Student: The target is a GntR family transcriptional regulator, with this sequence: MSEALRPMTRPRLYEQVVERLRQYAAESGLGAGDRLPPERELAQRLGVSRASVKQAIVVLEVQGLVEVRHGGGTYLVRDTLDAAEPVERLVERRRRLPDVLEAREAMETKLAELAARRRTDADLDALDAALAHMAAEVADGGPGVEGDRRFHAAVTAAAHSALLAEFMRSIAEQIGESRNESLRQPGRPKRSLAQHRRILEAIRDGNPRSAATAMRRHLRTVAEVRLLTWTPDDEDGEGRPGPDGRDGPDGRDGVTPGNAPVG

The starting nanobody is: EVQLVESGGGLVQPGGSLRLSCTTSTSLEDFDEVGWYRQAPGKQRELVASIDYFDETKYADSMKGRFTISRDNARNTVFLEMNNLTTEDTAVYYCNAKEYGSYGRTDDYWGQGTQVTVSS

Predicted starting complex, target first:
């Protein structure tokens, strides 16, 4: 296609802010541990809303390039703000992730139920080994990705359902993406390990309902990831709050559990 | 029909301790999260402590180290151990249980509350 009069594509405002921050960090020689200027100052200097700056910082944080300290500003995690992953790929993951998590909940809840009914002693040994592997990874300070993969694969194997195992293999790459997104959250590897133990306990006890419940609840906590709080469709900071706000066009928000009256 | 019944409130001197209990009419394993909130006169209801299905706990910053939440699934009972109480802890304490439904739905269940009064 070579139509010269096609509409030009321009980056969204937060993407432009991300690029300017990348350039600023490089020109200023900022490295790991260095602090970015405050959001208000960045908004003023770049001539953009504070909301646009916040979105750009969320992008950098999700890419693992900065960390936002409570009350203390934004700090570089690495010696550069150059991402290994382009923003376009991040948008694609954000759009696909809810569907992957929905599929995981539907299939893995059933697999846990079947595992409780059908597990053998060899299956229980494999589940114990997967937990031990994950525990070792977490003790070494790692995210536990391989142990997590092994545990869920062992649950699938213990279900003894050839067709469901085939379906799980067909989406293994997407499951891996959701695994990585979840386990990068601070404290998440230890929490997932503990939740896996509860799932295994229910499977060992031969309790299908308890195994299904534990797996479903585990996968719901897997869905509590920073990437899903990001709203890439917002442009120019129209004054809309982030995903925890209720100012959306028709008030739908399934994000925050409980409307507890606590302020 | 879910019912939550609190007990253990009362009058206590500063520095004292109380143990609140909340008994649920259904299994504690039916809930994704159970916990305690409080409301002092003129203030909004605030989280004190919660414990989820996996025994992971959350505490409001001001209660951390003084309060301990726990549960006994066999008795369908959630406990709040409150130590080193001060007059700022005077409030009605409410038991809460949350059940997460499909597709992000959340159901909240509340008890009627139990009064805790800390005074000399």

Every structure and outcome discussed here is a computed prediction, and none is an experimental measurement. What does F54Y+G101W do to the binder?

Tutor: Predicted binding is greatly reduced. The binder's F54, in CDR2, nestles against target Q195, R198, A214, R217 and H218, while G101, in CDR3, makes a backbone hydrogen bond to target R220. An added hydroxyl or a bulky indole could crowd these sites, but the variant has no reliable pose to show which matters. The starting sequence remains the working design.

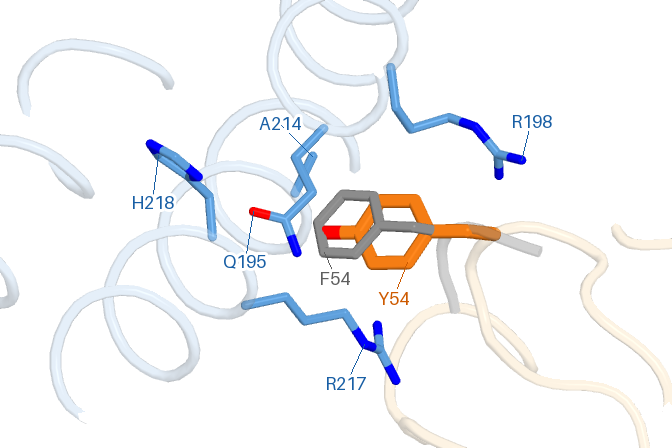
F54Y beside target Q195, R198, A214, R217 and H218, with the old side chain gray, the new one orange and target residues blue. The close-ups each come from a single predicted structure, whose polar contacts are dashed; some don't hold up in repeat predictions, and the text doesn't count them.

Student: What about D32E+Y53P+D108L?

Tutor: The calculation strongly disfavors it. Binder D32, in CDR1, forms a salt bridge with target R217, and Y53, in CDR2, lies against target R198, T213, A214 and R217, with a backbone hydrogen bond to R198. Proline removes the aromatic ring and constrains the backbone, while glutamate may misplace the charge. Binder D108 has no stable contact to lose, though the variant's uncertain placement leaves all three changes suspect.

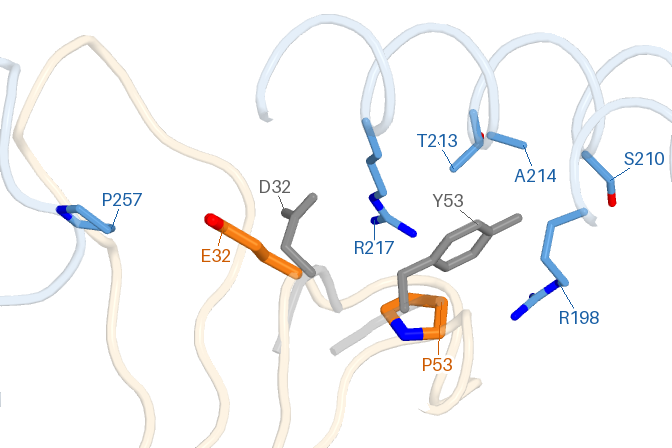
Y53P and D32E, overlaid on the earlier pose, near target R198, T213, A214 and R217.

Student: And Y100E+S102R+R105L, all in CDR3?

Tutor: This variant is predicted to bind much more weakly. In the working design, Y100 makes a backbone hydrogen bond to target R220, S102 just grazes that arginine, and R105 has no lasting partner. Trading an aromatic ring for a carboxylate might unsettle the loop, but no dependable pose emerges to separate the effects.

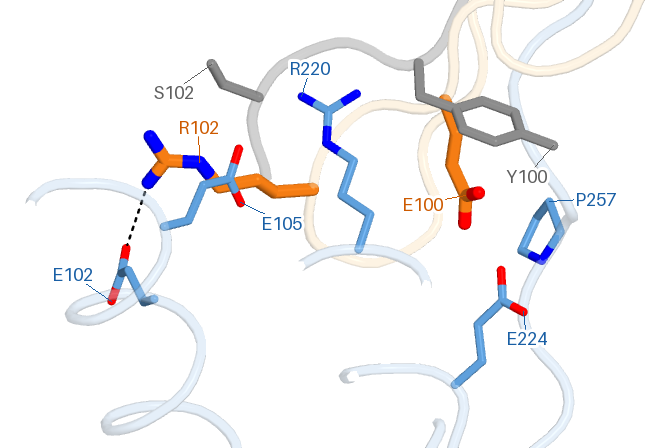
Y100E and S102R with target E102, E105, R220 and E224.

Student: How does F54Y+E56D fare?

Tutor: Predicted binding is sharply reduced, with no convincing pose. Binder E56, in CDR2, rests against target R191, and the shorter aspartate may not reach it. Both variants containing F54Y do poorly, hinting that a hydroxyl is unwelcome there, although neither tests it alone.

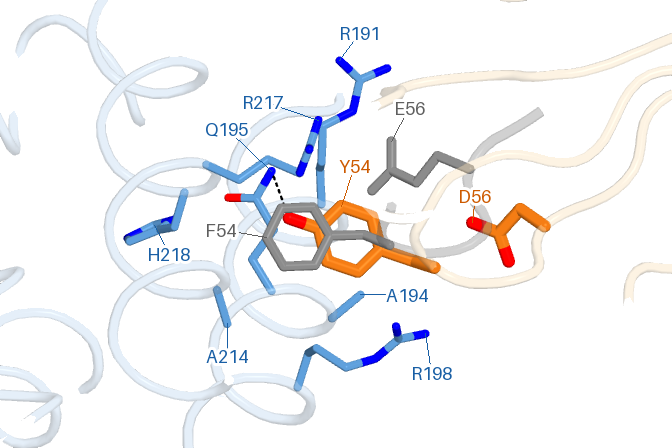
F54Y and E56D with target R191, Q195, R198, R217 and H218.

Student: What happens with D30N+F31R+T106S?

Tutor: It is disfavored by the calculation, though less severely. In the binder's CDR1, D30 makes a backbone hydrogen bond to target R217 and F31 brushes the same residue; T106, in CDR3, makes no consistent contact. Removing an acid and adding an arginine beside a positive target residue could be costly, but the new contacts are too uncertain to confirm that.

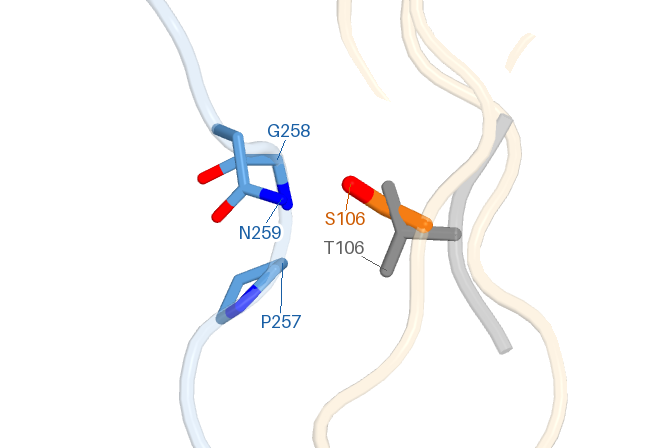
T106S, overlaid on the earlier pose, near target P257, G258 and N259.

Student: What is the outcome for D32Y+K98M?

Tutor: Much weaker binding is predicted. Tyrosine cannot reproduce binder D32's salt bridge with target R217, which is a plausible cause. Binder K98, in CDR3, has no regular contact with the target, though it could support the loop. The variant cannot be placed with confidence.

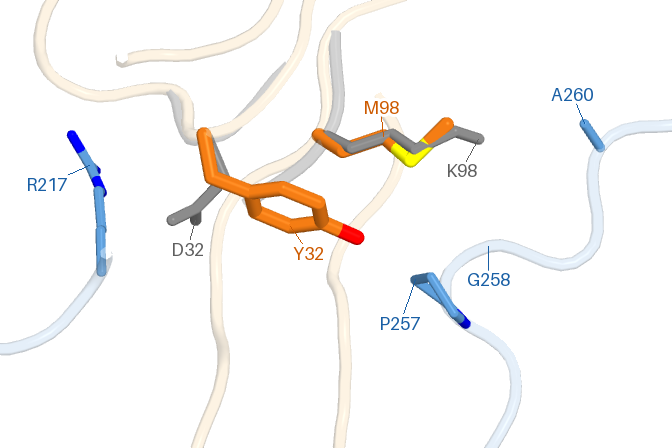
D32Y and K98M, overlaid on the earlier pose, with target R217, P257, G258 and A260.

Student: And F54L+E56P+G101W?

Tutor: This is heavily disfavored by the calculation and gives no trustworthy pose. Leucine lacks the flat ring that binder F54 sets against the target helices, proline stiffens CDR2 where it meets target R191, and tryptophan replaces a flexible glycine next to target R220. Any of them could contribute.

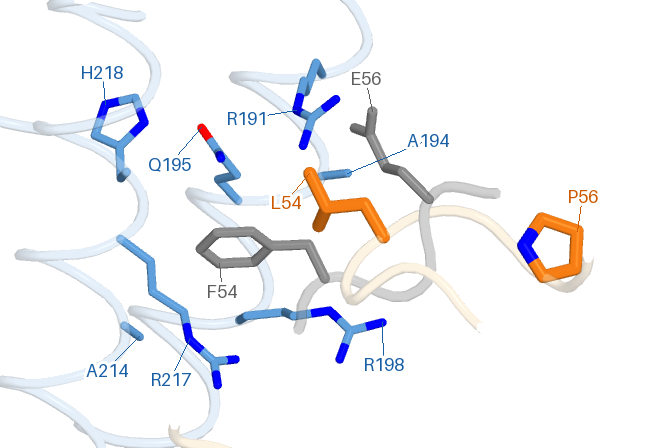
F54L and E56P with target R191, Q195, R198, R217 and H218.

Student: What does Y53L+G101Q give?

Tutor: A large reduction in predicted binding. Leucine probably covers target T213, A214 and R217 less well than the binder's tyrosine does. Glutamine may also hinder the backbone shape that lets binder G101 hydrogen bond to target R220. With the pose unresolved, both ideas remain inferences.

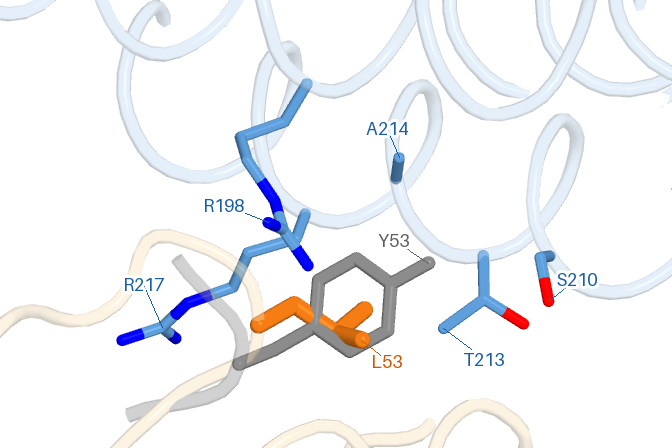
Y53L beside target R198, S210, T213, A214 and R217.

Student: How about E56Q+S102W+Y103N?

Tutor: Predicted binding is essentially unchanged, although the pose is different. Binder Q56 still leans on target R191 and adds hydrogen bonds to its backbone and to target Q195. Where serine only skimmed target R220, binder W102 spreads over target P98, L101, E102, E105, L219, R220 and A223, and hydrogen bonds to that E105. Binder position 103 swaps a faint touch on target E102 for faint touches elsewhere. The contacts do not explain why these additions bring no gain, and the changes are not kept.

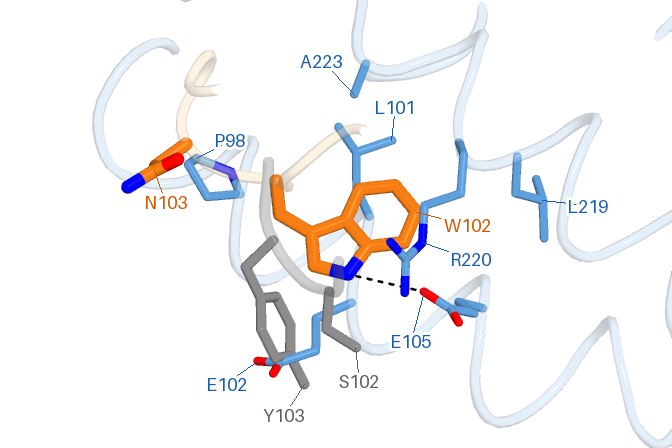
S102W and Y103N, with the old binder overlaid on the new pose, near target P98, L101, E102, E105 and R220.

Student: What comes of D30I+E56K?

Tutor: The variant is predicted to bind far more weakly, and its position on the target is unclear. The binder loses acids beside target R217 and R191, and gains a lysine where it meets R191. A poorer charge match with these arginines is a reasonable explanation.

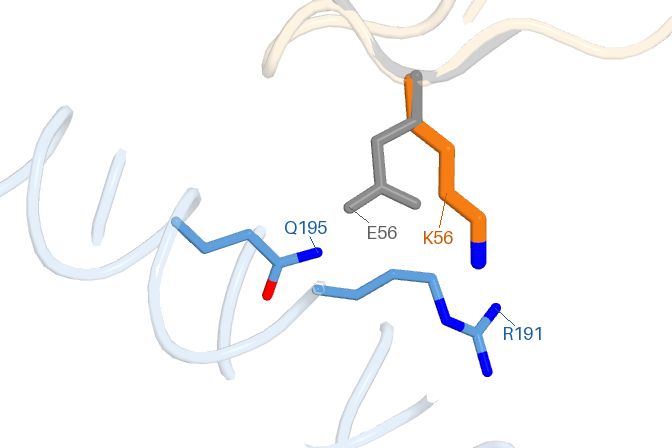
E56K, overlaid on the earlier pose, with target R191 and Q195.

Student: And E29D+F54W?

Tutor: Predicted binding is improved, and this becomes the working design. The pose shifts, with binder W54 meeting the same target residues as phenylalanine: Q195, R198, A214, R217 and H218. Its larger ring may fill that space more fully. In CDR1, binder D29 keeps the backbone hydrogen bond to target R217 but loses glutamate's salt bridge with target R198. That makes tryptophan the likelier source of the gain, though neither change is isolated.

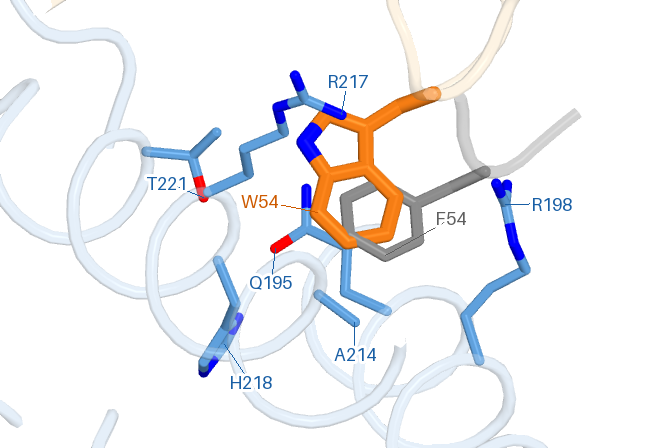
F54W among target Q195, R198, A214, R217, H218 and T221.

Student: From there, what does D29T+D32E+W54Q do?

Tutor: The calculation disfavors it by a wide margin and yields no clear pose. Glutamine gives up the broad aromatic surface of binder W54. Glutamate keeps binder D32's charge but may spoil its fit with target R217, and threonine could disturb binder D29's backbone bond to the same arginine. The changes are dropped.

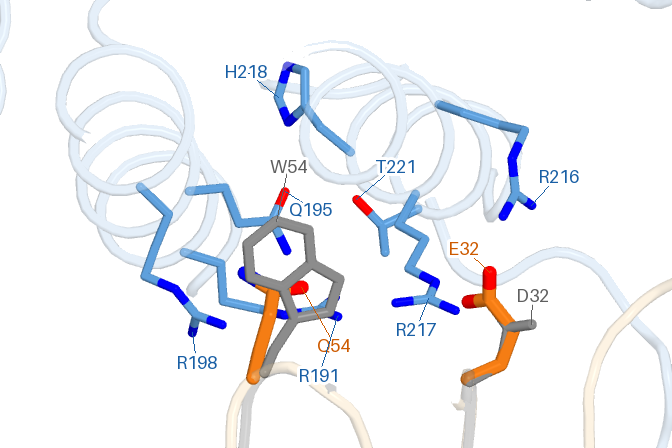
W54Q and D32E, overlaid on the earlier pose, with target Q195, R198, R217 and H218.

Student: What about S102R+R105E+T106I?

Tutor: Tighter binding is predicted, so all three changes join the working design. The pose shifts, and binder R102 goes well beyond serine's glancing contact with target R220. It lies along target L101, E102 and E105, forms a salt bridge with that E105, and hydrogen bonds to the backbones of target L101 and G263. These interactions appear to outweigh the like charge of target R220 nearby.

The binder's own E105 and I106 make no persistent contact, like the residues they replace, but may influence the loop. S102R also appears in the disfavored Y100E+S102R+R105L, so it does not guarantee a gain.

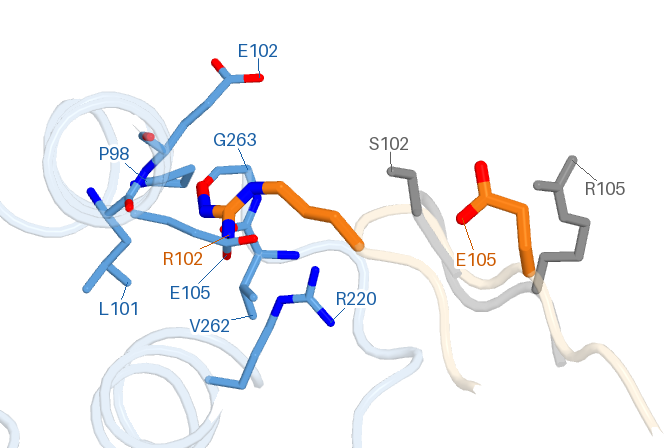
S102R and R105E, with the old binder overlaid on the new pose, near target L101, E102, E105, R220 and G263.

Student: How does F31H+G101I compare?

Tutor: Predicted binding is greatly reduced. Binder H31 brushes target R217 much as phenylalanine does, while binder I101 loses glycine's light contact with target R220. In the shifted pose, binder D52 gains a salt bridge with target R191. However, binder Y53 loses its backbone hydrogen bond to target R198, and binder R102 loses both its packing against target E102 and its salt bridge with target E105. A branched side chain replacing glycine may reshape CDR3 and displace its neighbor. The working design stays as it is.

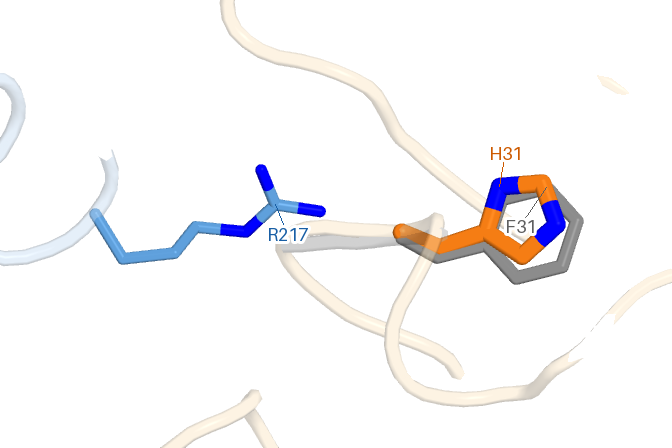
F31H beside target R217, with the old binder overlaid on the new pose.

Student: Which design is best overall?

Tutor: The one carrying E29D+F54W+S102R+R105E+T106I. It is predicted to bind much more tightly than the start, with moderate confidence in its modelled interface. Its sequence is: EVQLVESGGGLVQPGGSLRLSCTTSTSLDDFDEVGWYRQAPGKQRELVASIDYWDETKYADSMKGRFTISRDNARNTVFLEMNNLTTEDTAVYYCNAKEYGRYGEIDDYWGQGTQVTVSS

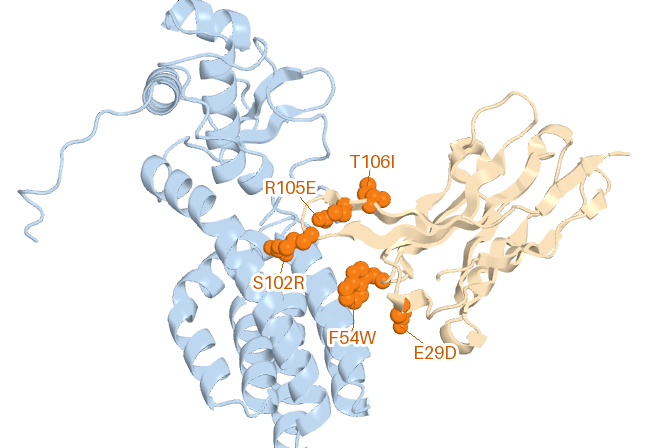
The whole final complex, with the target pale blue, the binder pale orange and side chains that differ from the start as orange spheres.

Student: What does this target want from a binder?

Tutor: The predictions favor aromatic rings flanked by acids against the target's arginine-rich helices. Binder Y53 and W54 together cover target Q195, R198, T213, A214, R217 and H218. Around them, binder D30, D32, D55 and E56 form salt bridges with target R209, R217, R198 and R191, respectively. Backbone hydrogen bonds tie binder D29 and D30 to target R217, and binder Y100 to target R220. At the target's acidic patch the preferred charge reverses: binder R102 pairs with target E105, while binder Y103 hydrogen bonds to target E102.

The calculations disfavor variants that remove the binder's rings at 53 or 54, put tyrosine at 54, replace D32 or G101, or add positive charge at 31 or 56. Each of those changes comes with others, so these are patterns across variants rather than isolated effects.